Student: The target is a DUF3718 domain-containing protein from Gammaproteobacteria.

Target sequence: MKPLNLCFVILFFSLPIMANEFSQANKLSKTPGFDKIKLTYEKCVLTKGVRFAKVSTLSETIKFAPLACKRELLAIRKFFLHSAFKQAVIIELVDSIRAGVEIDLINTVYKERLKYVK

Starting nanobody: QVQLVESGGGLVQAGGSLRLSCAASGIISIIYGMGWYRQAPGKERELVAGIFWKSGITYYADSVKGRFTISRDNAKNTVYLQMNSLKPEDTAVYYCAAYSLGGPSPSYWGQGTQVTVSS

In silico complex, binder last:
């Protein structure tokens, strides 16, 4: 009772072989595990940002909070290395995530500083 | 965070050409790509062409390969769709879209521009 077990299941439920990188990127939000590694990076940067803002200048906080979370960013790169994306596309996808988180960091740090303005 | 404004749609005879433009404004650094979708009456919206913003790697649907060309002008934050050898079946509303990894995919949509190809 072992028909084409793995191959049969793959043939019956496999995704189109001709799927493009845009389609693959569009499906990342629905991929289990991706949201968790992305959220881990986001939480790290924002948490460091709030903490550093208490003891550092604005420019130091924005520069160094993301650097304190390099391991979490590398986990995102590692996730993409197991994909079919070209390396140039992986770089763009990681850069998109980093840019979004750094904008959130800037907004968060300014909100913290506005608490001290009369 | 990103606004998209399409232009260039209109009425054209079969065999003719049109060039669609999509100007992006706002926080461009969060997008990794832009693309064009189209929706004909009674049909589902389909991805026609896409371009990764930095690398310039492109995608085309089989129905438009060789006839349509997507390109970008990074200085103007604008993406173009050059549509040549137009056919009546290309008649649709064309939507510009932008992609980020922080939300729905695509994350941002334009209002759409009508393209009508008469026989």
């Amino acid at each position: 009772m072992k028909p084409l077990n793995l191959c049969f299941v793959i043939l019956f439920f496999s995704l189109p072989i001709m799927a493009n990188e845009f389609s693959q990127a569009n499906k990342l939000s629905k991929t289990p595990g991706f949201d968790k590694i992305k959220l881990t990076y986001e939480k790290c940067v924002l948490t460091k940002g709030v903490r550093f803002a208490k003891v550092s200048t604005l420019s130091e906080t924005i520069k160094f909070a993301p650097l304190a979370c390099k391991r979490e960013l590398l986990a995102i790169r590692k996730f993409f290395l197991h994909s079919a994306f070209k390396q140039a596309v992986i770089i763009e996808l990681v850069d998109s995530i980093r840019a979004g988180v750094e904008i959130d960091l800037i907004n968060t740090v300014y909100k913290e500083r506005l608490k001290y303005v009369k | 965070q990103v606004q998209l404004v399409e232009s260039g749609g209109g009425l054209v005879q079969a065999g003719g050409s049109l060039r669609l433009s999509c100007a992006a404004s706002g926080i461009i650094s969060i997008i990794y790509g832009m693309g064009w979708y189209r929706q004909a009456p009674g049909k589902e919206r389909e991805l026609v062409a896409g371009i990764f913003w930095k690398s310039g790697i492109t995608y085309y649907a089989d129905s438009v390969k060789g006839r349509f060309t997507i390109s970008r002008d990074n200085a103007k934050n604008t993406v173009y769709l050059q549509m040549n050898s137009l056919k009546p079946e290309d008649t649709a509303v064309y939507y510009c879209a932008a992609y980020s990894l922080g939300g729905p995919s695509p994350s941002y949509w334009g209002q759409g521009t009508q393209v009508t190809v008469s026989s």

Tutor: All structures and binding effects here are computed, not observed in experiments.

Student: Numbering sequentially along each chain, what does F52->M do in the nanobody's CDR2?

Tutor: It comes out ahead in the prediction and becomes the current lead. The phenylalanine rests against target E21, F22 and V89. Methionine keeps F22 and V89 but trades E21 for E92, while binder Y59 gains contact with F22. A flexible, nonpolar chain may settle more easily into this patch in the present setting.

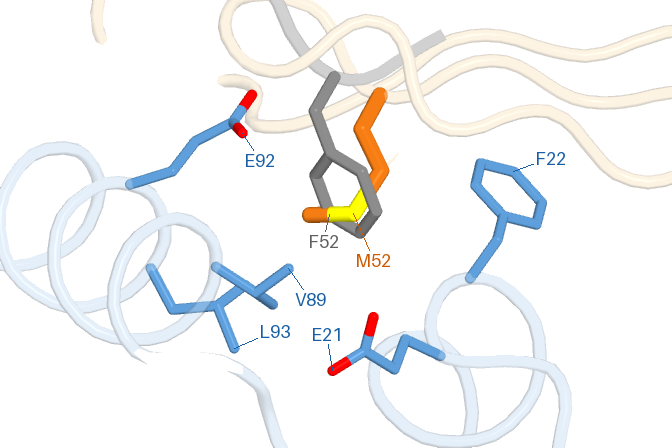
F52->M beside target E21, F22, V89, E92 and L93, with the old side chain gray, the new one orange and target residues blue. Only one of the repeated predictions is pictured each time, with dashes for its possible hydrogen bonds; the text goes by what most predictions agree on, which may be fewer bonds.

Student: What about Y99->H in CDR3?

Tutor: That is predicted to boost binding greatly, so H99 joins M52 in the current lead. Both rings lie against target F22 and N26, but histidine also hydrogen-bonds to N26, as binder S107 now does. The smaller ring probably places a polar nitrogen within reach of the asparagine without giving up the packing.

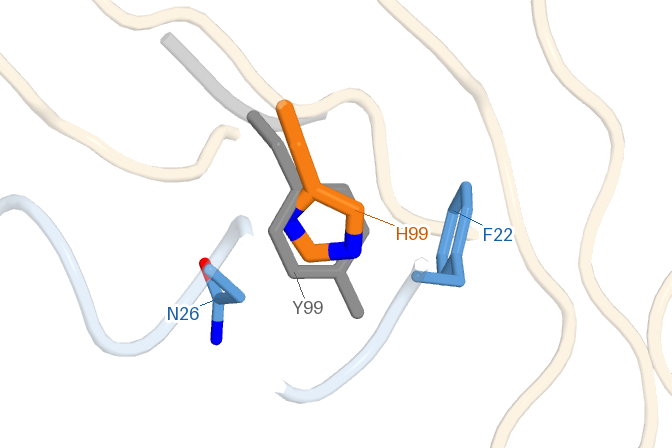
Y99->H with target F22 and N26.

Student: How does W53->R fare in CDR2?

Tutor: It is predicted to be tolerated, with no real gain, and the current lead stays. Either residue hydrogen-bonds to target E92 through its backbone. That bond needs no particular side chain, which may be why such a big change in chemistry matters so little.

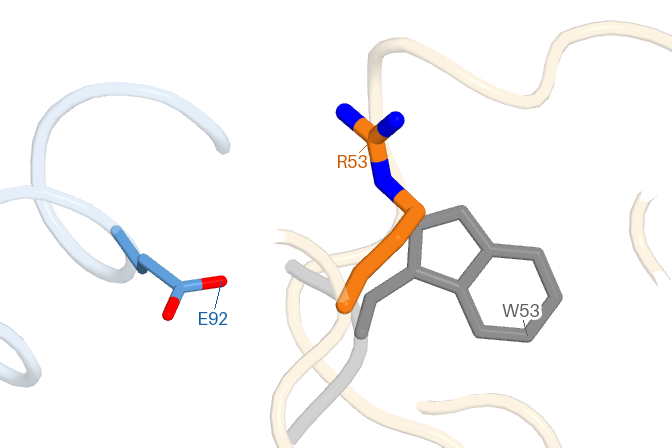
W53->R with target E92.

Student: And P106->T in CDR3?

Tutor: The prediction is about level, so it is not adopted. Proline only grazes target N26 and S29, and threonine does the same while also brushing K30. Elsewhere, binder L101 trades target L28 for F80, and H99 loses its hydrogen bond to N26. That suggests this bond alone does not account for the histidine's advantage.

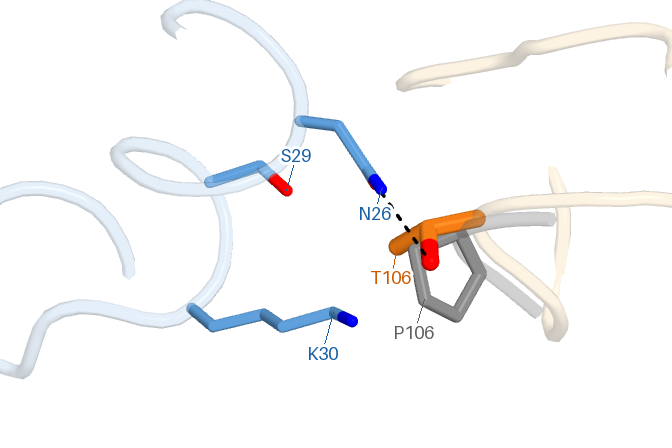
P106->T with target N26, S29 and K30.

Student: What happens with L101->K, in the same loop?

Tutor: It is a far poorer predicted binder, and L101 stays. The leucine nestles against target L28, L93 and I97, while its backbone hydrogen-bonds to K38 and S96. With lysine, no reliable binding arrangement emerges. A charge is likely to be costly among those hydrophobic side chains, especially near the positive K38.

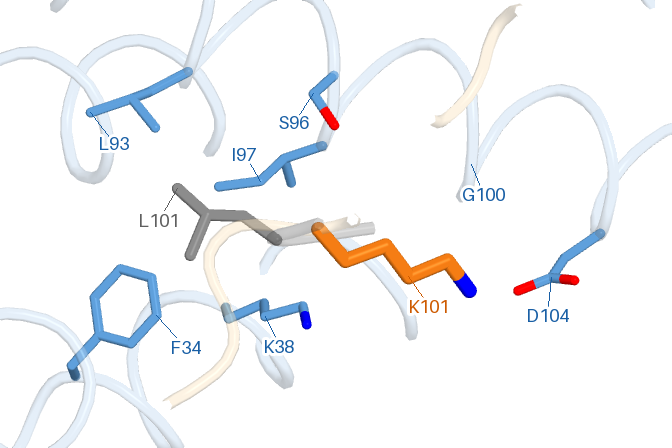
L101->K with target F34, K38, L93, S96, I97, G100 and D104.

Student: What does S55->D do in CDR2?

Tutor: It is predicted to be severely damaging and is dropped. The serine hydrogen-bonds to target E92 through both backbone and hydroxyl, whereas the aspartate variant has no dependable docked structure. The likely trouble is that a hydrogen-bond donor gives way to a negative charge beside a glutamate.

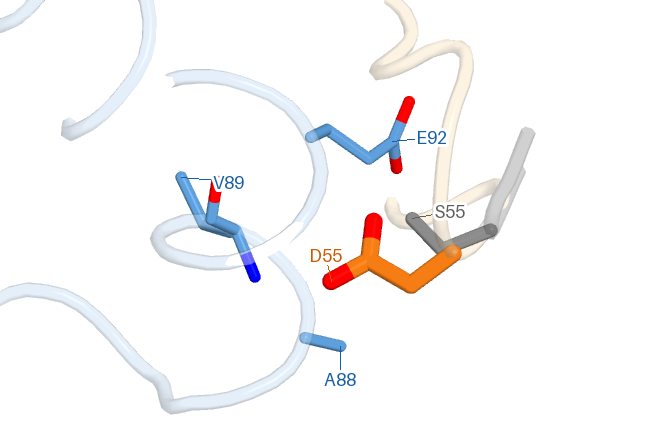
S55->D laid onto the earlier design's pose, with target A88, V89 and E92.

Student: How about Y32->H in CDR1?

Tutor: This comes out far behind in the prediction, so the tyrosine remains. It lies against target A25, L93 and S96 and hydrogen-bonds to the backbone of N26. The histidine variant cannot be placed with confidence. Its shorter, more polar ring may be unable to cover that surface and reach N26 as well.

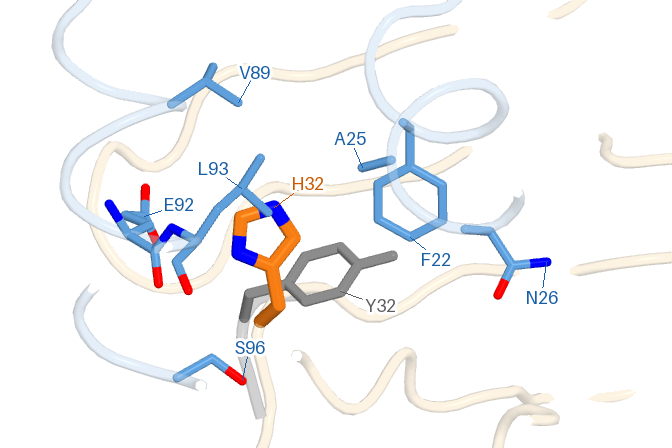
Y32->H laid onto the earlier design's pose, with target F22, A25, N26, V89, E92, L93 and S96.

Student: What comes of Y59->R in CDR2?

Tutor: It is predicted to be harmless but no improvement, leaving the current lead in place. Tyrosine contacts target N20, E21 and F22 and hydrogen-bonds to E21. Arginine forms a salt bridge with E21 but gives up F22. Binder Y32 and H99 also lose their bonds to N26, while Y32 picks up target E92 and L101 picks up F80. The gains and losses seem to cancel.

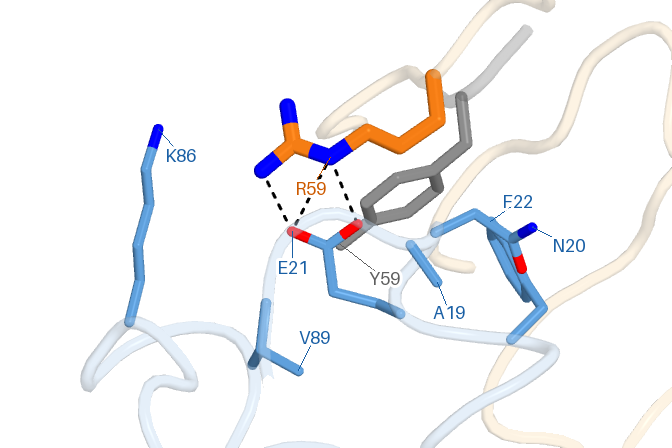
Y59->R with target A19, N20, E21, F22, K86 and V89.

Student: And I30->V in CDR1?

Tutor: Predicted binding hardly moves, and I30 is retained. Valine preserves both the backbone hydrogen bond to target S96 and the packing against A99, so isoleucine's extra carbon appears dispensable.

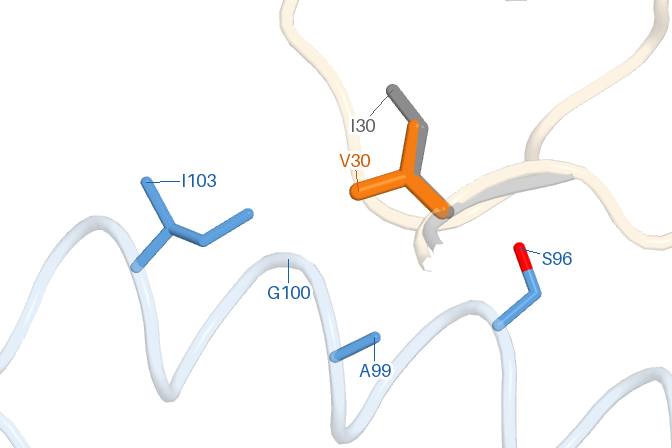
I30->V with target S96, A99, G100 and I103.

Student: What about I27->L/M34->W/H99->W/L101->Y, across CDR1 and CDR3?

Tutor: The combination is predicted to diminish binding sharply and is set aside. In the current lead, I27 meets target I103, M34 skims F22, H99 engages F22 and N26, and L101 sits in its hydrophobic patch. The variant yields no trustworthy complex. The bulky aromatic replacements may crowd the interface, but no single edit can be blamed.

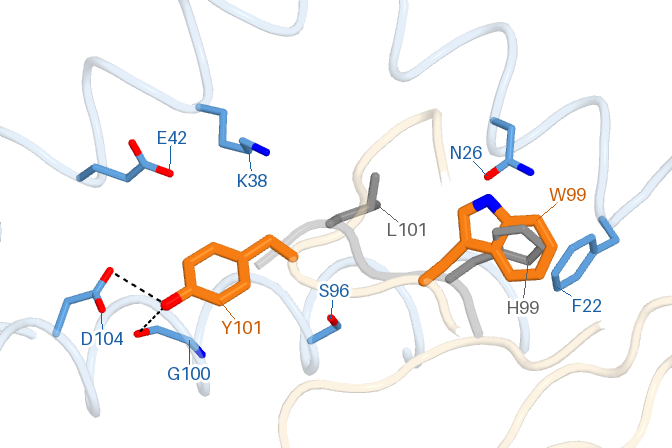
L101->Y and H99->W with target F22, N26, K38, E42, S96, G100 and D104.

Student: How does G33->S/I57->V/G102->E/P106->R do, with edits in every CDR?

Tutor: It falls well behind in the prediction, and none of it is kept. S33 and V57 turn glancing contacts into packing on target F22 and V89, respectively. E102 replaces glycine's backbone bond to S96 with a salt bridge to K38, but sits near the target's negative E42 and D104. R106 also approaches the positive K38. Binder I30 and Y32 lose contacts with S96, and Y59 loses its bond to E21. Repulsion and a loosened hold on S96 could both contribute, though the edits are not separated.

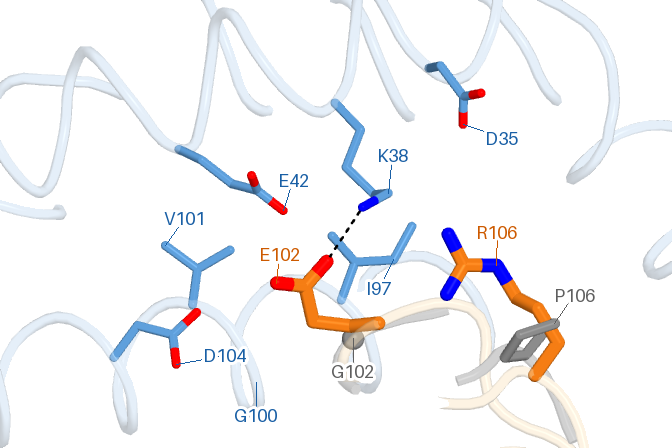
G102->E and P106->R with target D35, K38, E42, I97, G100, V101 and D104.

Student: And Y32->T/G50->L/L101->F/P106->T?

Tutor: That is predicted to be very harmful, so the current lead stands. No convincing pose remains to inspect. T32 removes the ring lying on target A25, L93 and S96, L50 adds bulk where glycine just reaches F22, and F101 reshapes the side chain facing L28, L93 and I97. P106->T is neutral alone, so suspicion falls on the others, without singling one out.

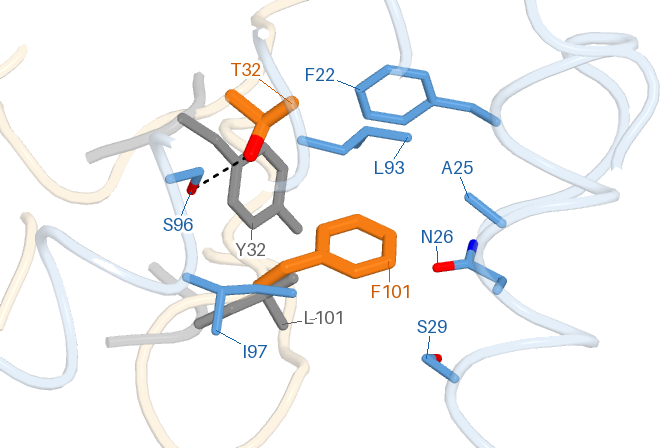
L101->F and Y32->T with target F22, A25, N26, S29, L93, S96 and I97.

Student: What does I30->H do in CDR1?

Tutor: It comes out roughly even in the prediction and is not carried forward. Histidine keeps the backbone bond to target S96 and the contact with A99, and extends to G100 and I103. Binder S100 gains a bond to S96 as G102 loses one. As with valine, the preserved backbone bond may matter more than the side chain.

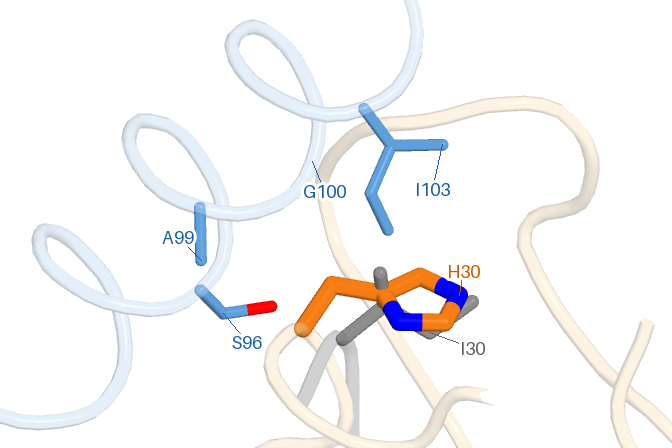
I30->H with target S96, A99, G100 and I103.

Student: What about M52->Y/S55->K/Y59->I/G102->T, in CDR2 and CDR3?

Tutor: This is a much poorer predicted binder and is discarded. Y52 adds packing and a hydrogen bond to target E21, while I59 loses its bond to E21 and its contact with N20. K55 keeps the backbone bond to E92 but lacks serine's side-chain bond. T102 bonds to the backbone of S96 and touches I97. Binder Y32 shifts from A25 and N26 toward F22 and E92, and framework L47 leaves F22. These displacements may outweigh the additions, but the responsible edit is unclear.

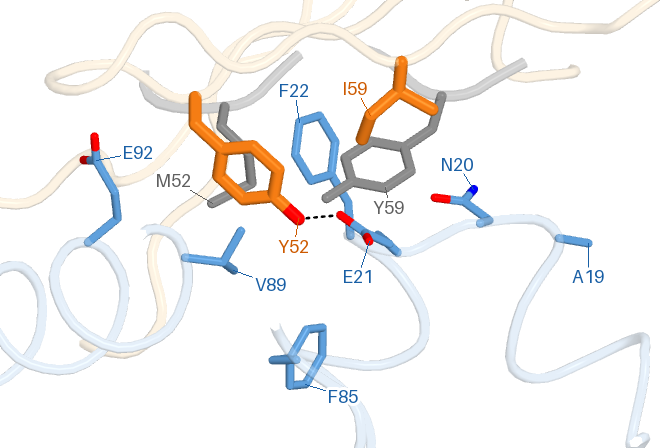
M52->Y and Y59->I with target A19, N20, E21, F22, F85, V89 and E92.

Student: How does G33->N/G50->T/L101->V/G103->F fare?

Tutor: Predicted binding drops steeply, and the current lead is unchanged. Binder G33 and G50 lie just within reach of target F22, and G103 has no stable contact. The variant has no credible pose. Replacing glycines could crowd the site or strain the loops, and valine may fall short of leucine's hydrophobic partners, but these effects cannot be told apart.

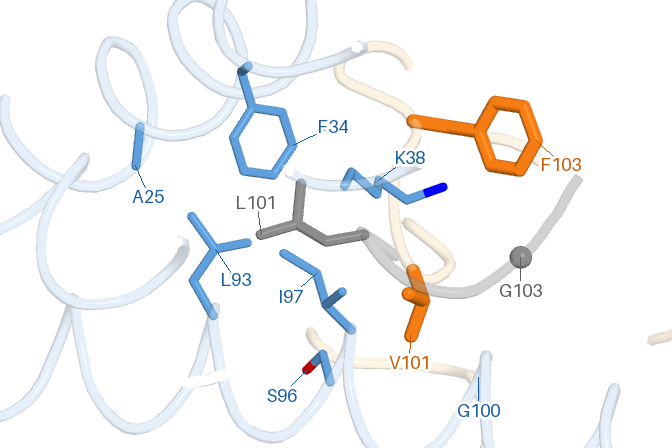
L101->V and G103->F with target A25, F34, K38, L93, S96, I97 and G100.

Student: What about G103->N alone, in CDR3?

Tutor: It is predicted to be highly damaging, so glycine stays. Where there was no lasting contact, asparagine packs against target K38 and hydrogen-bonds to E42. Binder G102 switches its backbone bond from S96 to K38, Y32 gains contacts with F22, H99 loses its bond to N26, and L101 leaves L28. Those losses also occur in neutral variants, so contacts do not readily explain the drop. The loop may need a backbone shape that glycine adopts most easily.

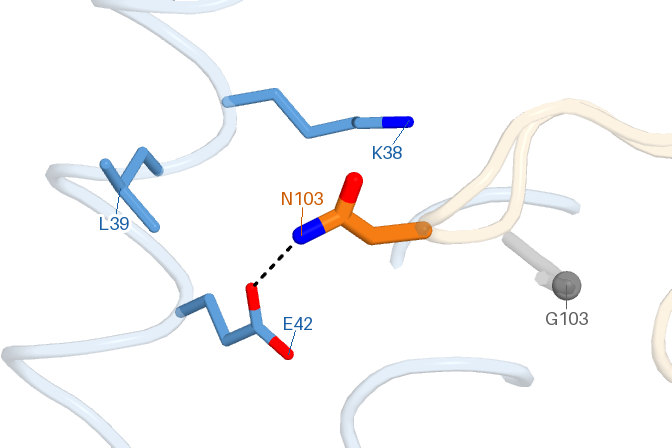
G103->N with target K38, L39 and E42, the old binder laid onto the new pose.

Student: And I31->V/M52->F/W53->R/P106->T?

Tutor: Together they are predicted to be advantageous, and this becomes the current lead. The restored F52 keeps methionine's partners, target F22, V89 and E92, and adds E21 and A25. R53 retains the backbone bond to E92, while V31 and T106 only brush S96 and S29, respectively. Binder Y32 gains hydrogen bonds to N26 and the backbone of A25, and framework Y37 bonds to N26, although Y59 lets go of E21 and F22.

The richer bonding around N26 may help, but no edit earns the credit alone. W53->R and P106->T are each neutral separately, and methionine beats phenylalanine in the starting design, so the preference at 52 may depend on its surroundings.

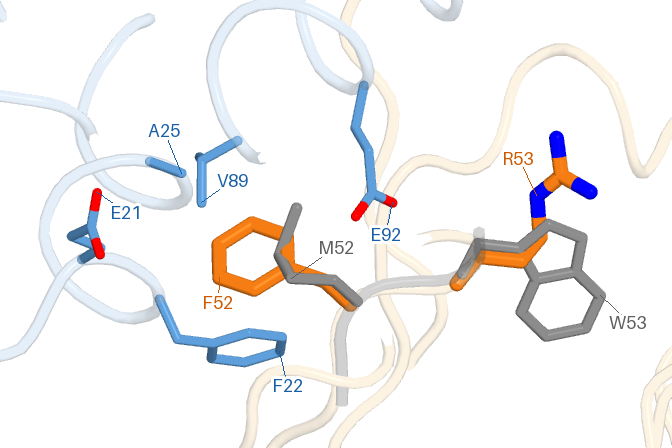
M52->F and W53->R with target E21, F22, A25, V89 and E92.

Student: What does Y59->T do in CDR2?

Tutor: It is predicted to be tolerated without benefit, and Y59 stays. Tyrosine now rests only on target N20. Threonine keeps that contact, hydrogen-bonds to N20 and reaches F22. As with arginine, changing the contacts here seems to count for little.

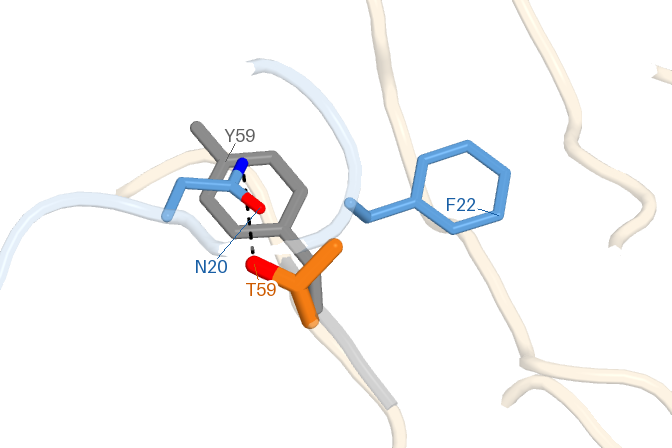
Y59->T with target N20 and F22.

Student: Which design is best overall?

Tutor: The current lead, which differs from the start by I31->V/W53->R/Y99->H/P106->T, with position 52 back to phenylalanine. It is a far better predicted binder than the starting nanobody, and its interface is modelled with confidence.

Final nanobody: QVQLVESGGGLVQAGGSLRLSCAASGIISIVYGMGWYRQAPGKERELVAGIFRKSGITYYADSVKGRFTISRDNAKNTVYLQMNSLKPEDTAVYYCAAHSLGGPSTSYWGQGTQVTVSS

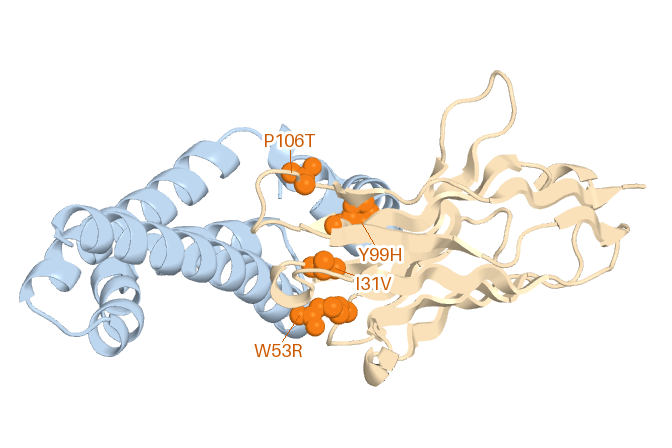
The whole final complex, with the target pale blue, the binder pale orange and side chains that differ from the start as orange spheres.

Student: So what does this target want from a binder?

Tutor: The predictions favor nonpolar packing on its helices, with well-placed hydrogen bonds alongside. Binder 101 suits leucine, against target L28, F34, L93 and I97. Position 32 suits tyrosine, which covers A25, L93 and S96 while bonding to N26. Position 99 favors compact, polar histidine against F22 and N26, and 52 takes phenylalanine or methionine over F22 and V89, depending on context.

Target E92 is held by the backbone of binder 53 to 55 and the hydroxyl of S55, with K54 pairing with target D95 nearby. Binder 30, 53, 59 and 106 accept the single substitutions tried.

The predictions argue against lysine at 101, aspartate at 55, histidine at 32 and replacing G103 with asparagine. More tentatively, since the evidence comes from combined edits, they disfavor extra bulk near target F22 and charges that meet like charges around K38, E42 and D104. An added contact is not in itself a predicted gain.